Side-chain replacements in a minibinder against a Fur family regulator

The target is a Fur family transcriptional regulator from Nitrosophilus, possibly a single domain of it.

Target sequence: MGEIIELLKEKKLKATPQRLAILNYLNHKTHPTIEEIFEEIRKSFPSISLATIYKNINTLKDVGIVMELNPGGKLKYDININPHFHGVCEKCGNIEDFYDEDVIKACKDKLKKSMNKNIDRLNITLSMVCEKCAKA

Starting binder sequence: GRYTVDIELRLLPNGEVPVKIRIRGDDEVEEIDLIARAERLSPDTLKITFEYNGKIELEIRLR

Co-folded model of the target and the binder:
Amino acid sequence: MGEIIELLKEKKLKATPQRLAILNYLNHKTHPTIEEIFEEIRKSFPSISLATIYKNINTLKDVGIVMELNPGGKLKYDININPHFHGVCEKCGNIEDFYDEDVIKACKDKLKKSMNKNIDRLNITLSMVCEKCAKA
Amino acid sequence: GRYTVDIELRLLPNGEVPVKIRIRGDDEVEEIDLIARAERLSPDTLKITFEYNGKIELEIRLR
Repeated sequence: MGEIIELLKEKKLKATPQRLAILNYLNHKTHPTIEEIFEEIRKSFPSISLATIYKNINTLKDVGIVMELNPGGKLKYDININPHFHGVCEKCGNIEDFYDEDVIKACKDKLKKSMNKNIDRLNITLSMVCEKCAKA
Repeated sequence: GRYTVDIELRLLPNGEVPVKIRIRGDDEVEEIDLIARAERLSPDTLKITFEYNGKIELEIRLR
């Protein structure tokens, strides 16, 4: 919770109750669609519109707090709070999170030197055919 | 400034890995396209190597 509030503050965004609810839901790592986010959030905010969900998601995406994932069907979303990889299967659309902080930090450090820029967030997505689909 | 970097990798059947690097700053967006190579170190570990002002190696554990 506090980490999410700090992330919003870093990007100069107001930590509204709606934004906190969206980001907390994303932090469950279920990679929901917009429709799934809408259905979950309206349990706590019954008057919220789908358009408001889109607006919040797009704002959060533009500043790098939310990642958009394209598994070949509907777009899916994740929070960019801990360093990790996403694996996306091109056959079944399954999305997995891979956590390896050492590799992410090493890549971030090398990119920082190569670009001569401070890198706040690094997201890595690998599209391939998963083991399950390769065996089918 | 503060930058967000997205790296998109696609493992092709021939072992090539198209790489798209998107760098976002306050008023800046830069996009770089590269071709990397993949080496499978084990059934669950993939090493992807590419050149971007020096050698960058990603060792990805698939499980």

Every structure and binding effect described here is computed rather than measured.

The first design changes the binder's arginine 2 to histidine and arginine 63 to asparagine, both in loops. Arg2 forms a salt bridge with the target's Glu10 and rests against Asp120, while Arg63 pairs with the target's Glu131. The design ranks level with the start, which remains the running best. His2 touches and hydrogen-bonds to Asp120, and Asn63 finds no lasting partner. The lost salt bridges may be worth little, as is common for solvent-exposed charge pairs.

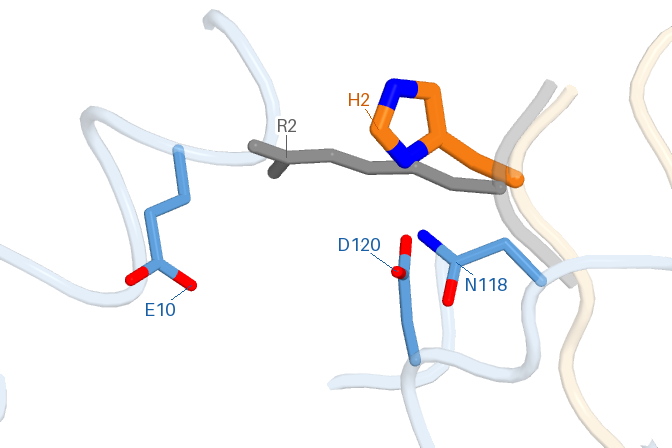
Arginine 2 to histidine near the target's Glu10, Asn118 and Asp120, with the old side chain gray, the new one orange and target residues blue. In every panel, a dashed line is a polar contact in that particular model; only those that persist from model to model count as bonds in the text.

Next come arginine 24 to lysine in the binder's second strand and isoleucine 48 to valine in its fourth. Arg24 grazes the target's Lys61 and Asp62, and Ile48 grazes its Leu126. Predicted binding is essentially unchanged. Lys24 only brushes Asp62, Val48 has no persistent contact, and the binder's Leu58 loses the target's Ile124. These conservative replacements probably disturb little that matters.

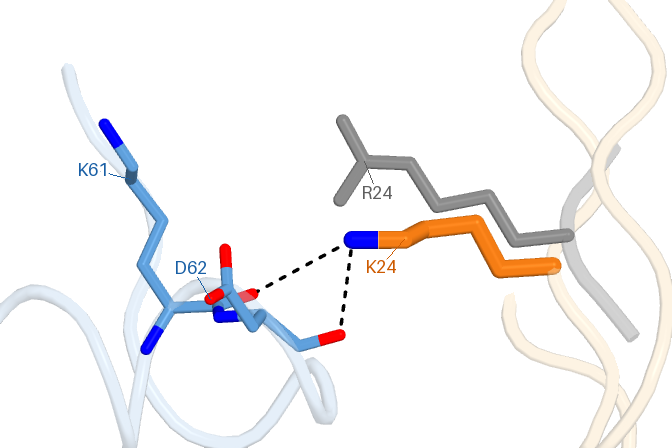
Arginine 24 to lysine beside the target's Lys61 and Asp62.

Another design combines arginine 2 to lysine with asparagine 53 to glycine. Arg2 contacts the target's Glu10 and Asp120, while the loop residue Asn53 packs against and hydrogen-bonds to the target's helical Ser114. The ranking holds steady. Lys2 keeps only Asp120, and Gly53 hardly reaches Ser114, suggesting that neither the salt bridge nor these hydrogen bonds are essential.

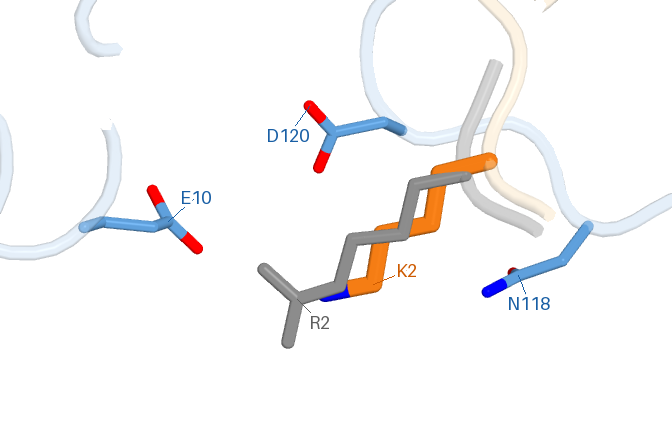
Arginine 2 to lysine near the target's Glu10, Asn118 and Asp120.

In the binder's first strand, the replacement is glutamate 8 to tyrosine. Glu8 only skims the target's Thr125. This design ranks alongside the running best. Tyr8 skims Thr125 too, so the ring apparently finds little surface to cover.

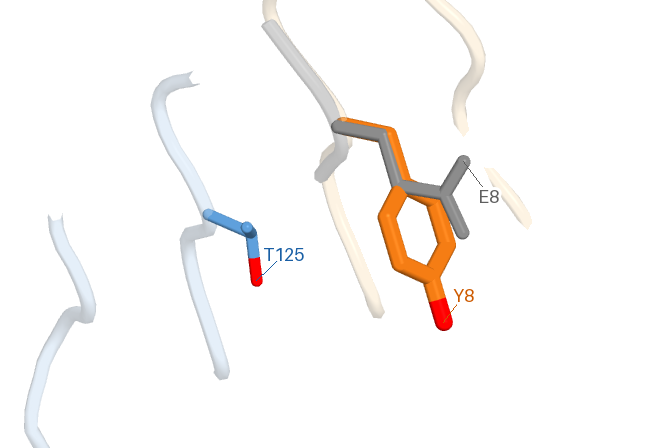
Glutamate 8 to tyrosine beside the target's Thr125.

Asparagine 53 to phenylalanine alters the binder residue that packs on and hydrogen-bonds to the target's Ser114. There is no appreciable change in rank. Phe53 retains the packing and the bond from its own backbone, but cannot make asparagine's side-chain bond. With glycine also tolerated, this position seems undemanding.

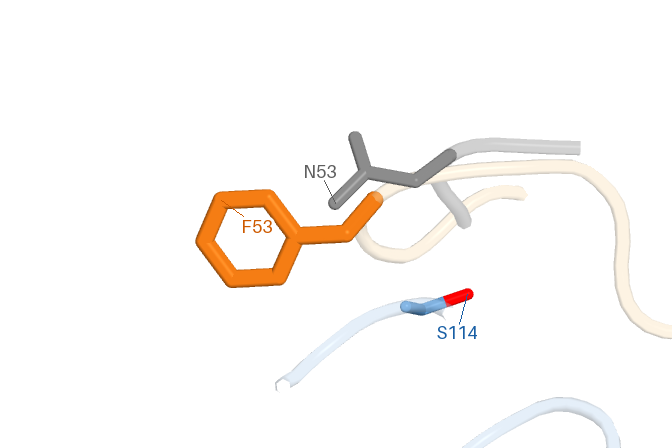
Asparagine 53 to phenylalanine beside the target's Ser114.

The next design makes two first-strand replacements, leucine 9 to asparagine and arginine 10 to methionine. Leu9 packs against the target's Leu126 and pairs, backbone to backbone, with Thr125 and Ser127. Arg10 lies against the target's Ser127 and Glu90, forming a salt bridge with the latter. The design ranks far lower, and no reliable bound arrangement emerges. A polar group beside Leu126, the missing positive charge, or both could be responsible.

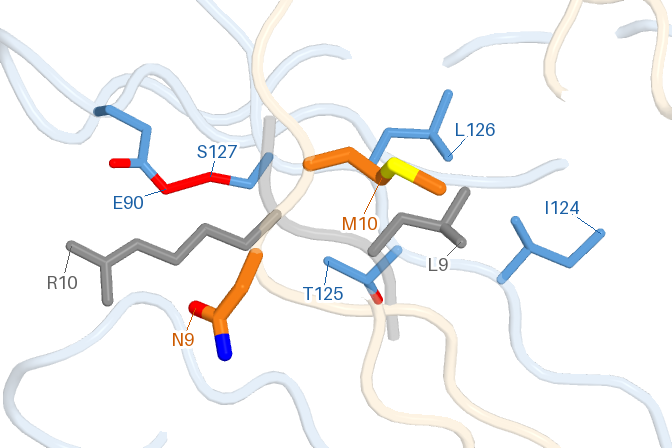
Leucine 9 to asparagine and arginine 10 to methionine near the target's Glu90, Thr125, Leu126 and Ser127.

Still on the starting binder, isoleucine 7 to leucine accompanies isoleucine 23 to valine. Ile7, in the first strand, touches the target's Leu122 and pairs with the backbone of Asn123 and Thr125. Ile23, in the second, touches the target's Met115. This design is predicted to bind more tightly and becomes the running best, carrying both replacements forward. Leu7 keeps the backbone bonds but now packs on Ile124, which the binder's Leu58 relinquishes. Val23 touches the target's Lys117 as well as Met115. A better hydrophobic fit is plausible, though neither replacement can be credited alone.

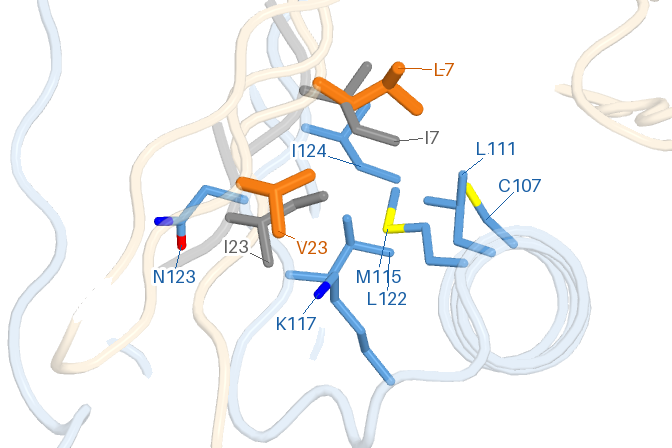
Isoleucine 7 to leucine and isoleucine 23 to valine near the target's Met115, Lys117, Leu122 and Ile124.

Arginine 10 to serine is then paired with leucine 11 to lysine. The binder's Arg10 contacts the target's Glu90 and Ser127, while Leu11, just past the first strand, bonds to Ser127's backbone and packs on Met128. Predicted binding is much weaker, and the binder cannot be placed with confidence. Lysine may suit the nonpolar Met128 poorly, and serine cannot form the salt bridge. Both designs lacking Arg10 drop sharply, but each also loses a leucine, so the arginine's own importance is unresolved.

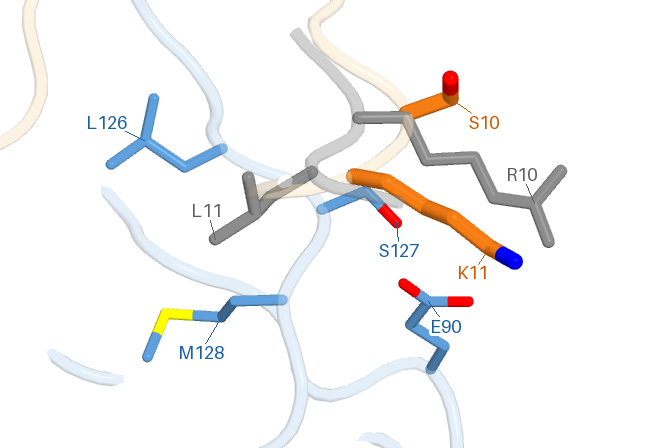
Arginine 10 to serine and leucine 11 to lysine near the target's Glu90, Ser127 and Met128.

Arginine 63 to asparagine now appears alone. In the running best, this terminal residue merely brushes the target's Phe98. The design ranks neither higher nor lower. Asn63 brushes Phe98 in turn, consistent with a chain end that contributes little.

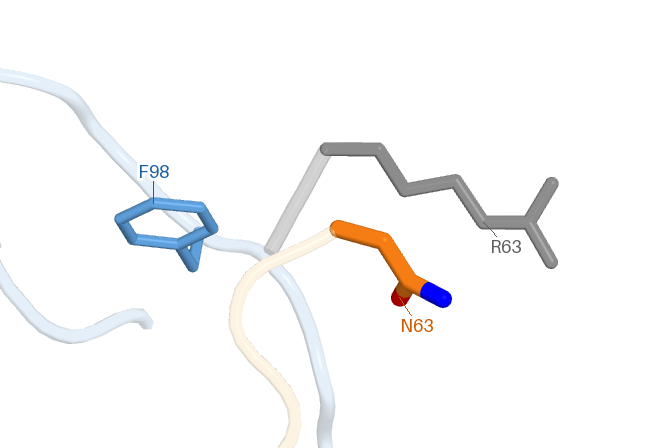
Arginine 63 to asparagine beside the target's Phe98.

In the binder's fifth strand, the replacement is isoleucine 60 to phenylalanine. Ile60 packs against the target's Phe85. The design ranks higher, and Phe60 is carried into the new running best. The ring keeps Phe85 and also reaches the target's Val103 and Ile124. Nearby, the binder's Leu58 gains the target's Val103 and Ala106, and the backbone of binder Arg61 bonds to target Asp100, although binder Val5 loses target Met115. The larger side chain probably fills a hydrophobic space between the target's helix and strands that isoleucine leaves partly empty.

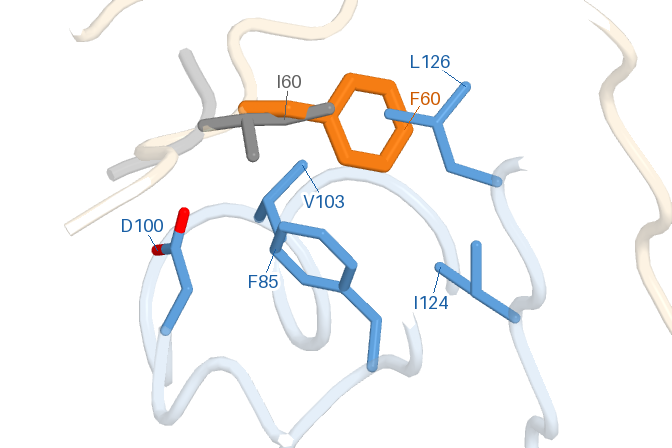
Isoleucine 60 to phenylalanine among the target's Phe85, Val103 and Ile124.

The following design joins valine 5 to tyrosine with phenylalanine 60 to isoleucine. Val5, in the first strand, packs on the target's Ile119 and Leu122 and pairs with the backbone of Arg121 and Asn123. Phe60 touches the target's Phe85, Val103 and Ile124. The result ranks far below the running best. Tyr5 keeps valine's contacts, adds the target's Leu111 and Met115, and bonds to its Lys117 backbone, while Ile60 retains only Phe85. The binder's Tyr52 loses Leu111, and its Leu58 loses Val103 and Ala106. Giving up Phe60 likely explains part of the drop, and Tyr5 may crowd its neighbors despite its extra contacts.

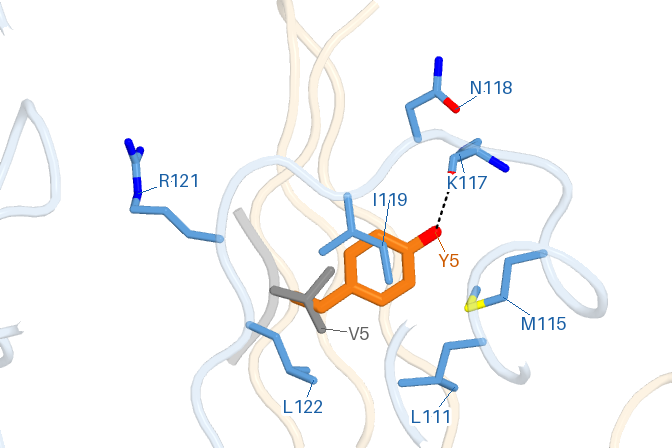
Valine 5 to tyrosine near the target's Leu111, Met115, Lys117, Ile119 and Leu122.

Glutamate 8 to alanine comes with leucine 58 to isoleucine. Glu8 grazes the target's Thr125, and Leu58, in the fifth strand, lies against the target's helix at Val103, Ala106 and Cys107. The two replacements leave the rank about where it was. Ala8 still grazes Thr125, and Ile58 keeps only Cys107. The binder also loses contact from Leu9 to target Leu126 and from Arg61 to target Asp100, but gains it from Val5 to target Met115 and from Glu57 to target Lys110. These shifts may offset one another.

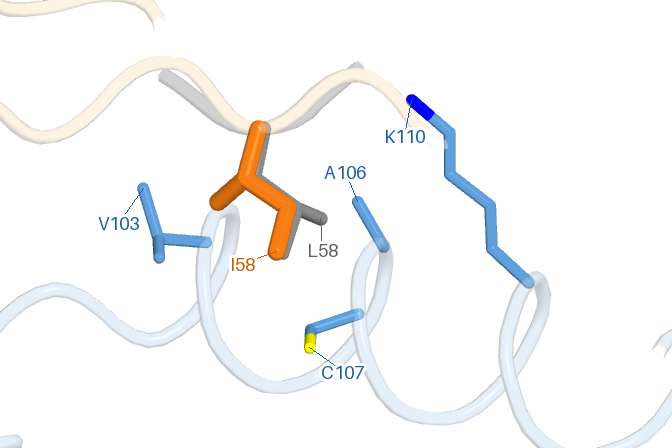
Leucine 58 to isoleucine beside the target's Val103, Ala106, Cys107 and Lys110.

Glutamate 8 to tyrosine returns on the current running best, where Glu8 again scarcely meets the target's Thr125. Predicted binding stays much the same. Tyr8 is equally peripheral, while the binder's Arg24 gains a bond to the target's Asp62 backbone and its Leu58 loses the target's Val103. Position 8 probably points away from the packed surface.

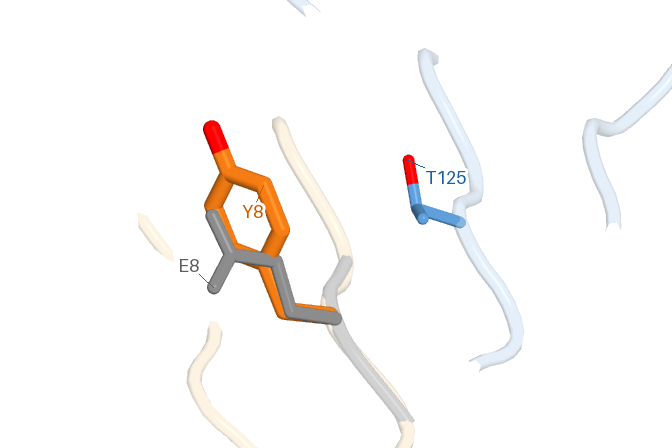
Glutamate 8 to tyrosine next to the target's Thr125.

Arginine 63 to asparagine also recurs, with Arg63 lightly touching the target's Phe98. The design ranks on a par with the running best. Asn63 makes the same faint contact, so the charge here again appears dispensable.

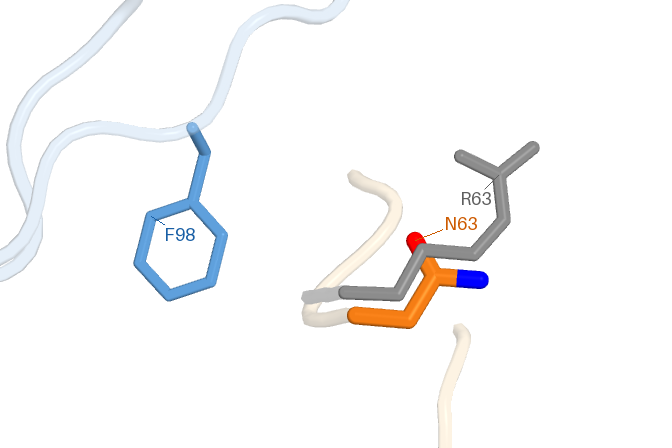
Arginine 63 to asparagine next to the target's Phe98.

One residue earlier, the replacement is leucine 62 to alanine. This loop leucine packs against the target's Phe85 and Met128. The design is predicted to bind far more weakly. Ala62 only grazes the target's Phe98, and the losses spread along the binder: Leu58, Phe60 and Arg61 lose, respectively, packing on target Ala106, packing on target Val103 and the bond to target Asp100. Leu62 likely anchors the fifth strand's end, which a methyl group is too small to do.

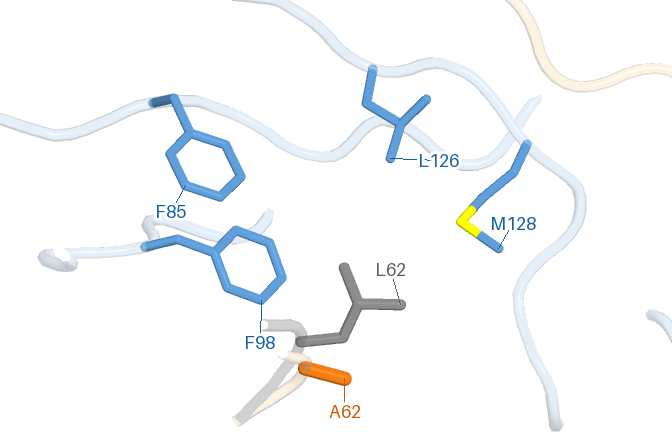
Leucine 62 to alanine near the target's Phe85, Phe98 and Met128.

Leucine 9 to methionine changes the binder residue that packs on the target's Leu126 and pairs with Thr125 and Ser127. The ranking barely moves. Met9 preserves all these contacts, suggesting that another nonpolar side chain of similar size serves equally well.

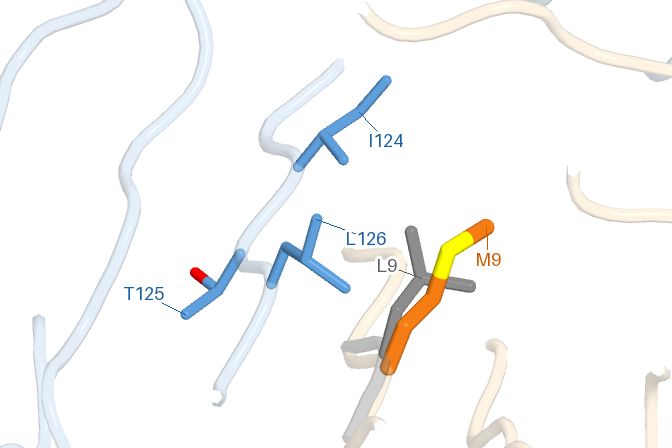
Leucine 9 to methionine beside the target's Ile124, Thr125 and Leu126.

The best design overall carries isoleucine 7 to leucine, isoleucine 23 to valine and isoleucine 60 to phenylalanine. It ranks far higher than the start, and its interface is predicted with confidence.

Its sequence: GRYTVDLELRLLPNGEVPVKIRVRGDDEVEEIDLIARAERLSPDTLKITFEYNGKIELEFRLR

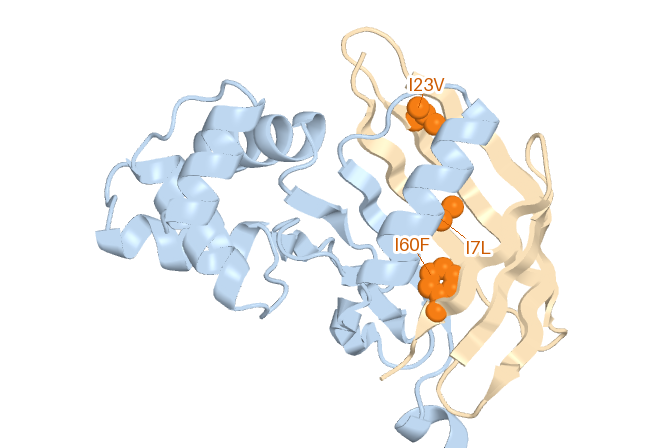
The whole final complex, with the target pale blue, the binder pale orange and side chains that differ from the start as orange spheres.

Against this target, the predictions favor a binder strand that pairs with the target's backbone from Asn118 to Ser127, using binder positions 3, 5, 7, 9 and 11, backed by hydrophobic packing. They favor compact valine at 5, leucine at 7 together with valine at 23, and leucine or methionine at 9 against the target's Leu126. Binder Leu11 against the target's Met128 and binder Arg10 against its Glu90 are worth keeping, though neither is tested alone.

The clearest preferences are phenylalanine at binder position 60, among the target's Phe85, Val103 and Ile124, and leucine at 62, against its Phe85 and Met128. Leucine or isoleucine serves at 58, while positions 2, 8, 24, 48, 53 and 63 tolerate the replacements tried. The predictions argue against shrinking 60 or 62 and, less certainly, against a bulky ring at 5 or polar side chains at 9 and 11.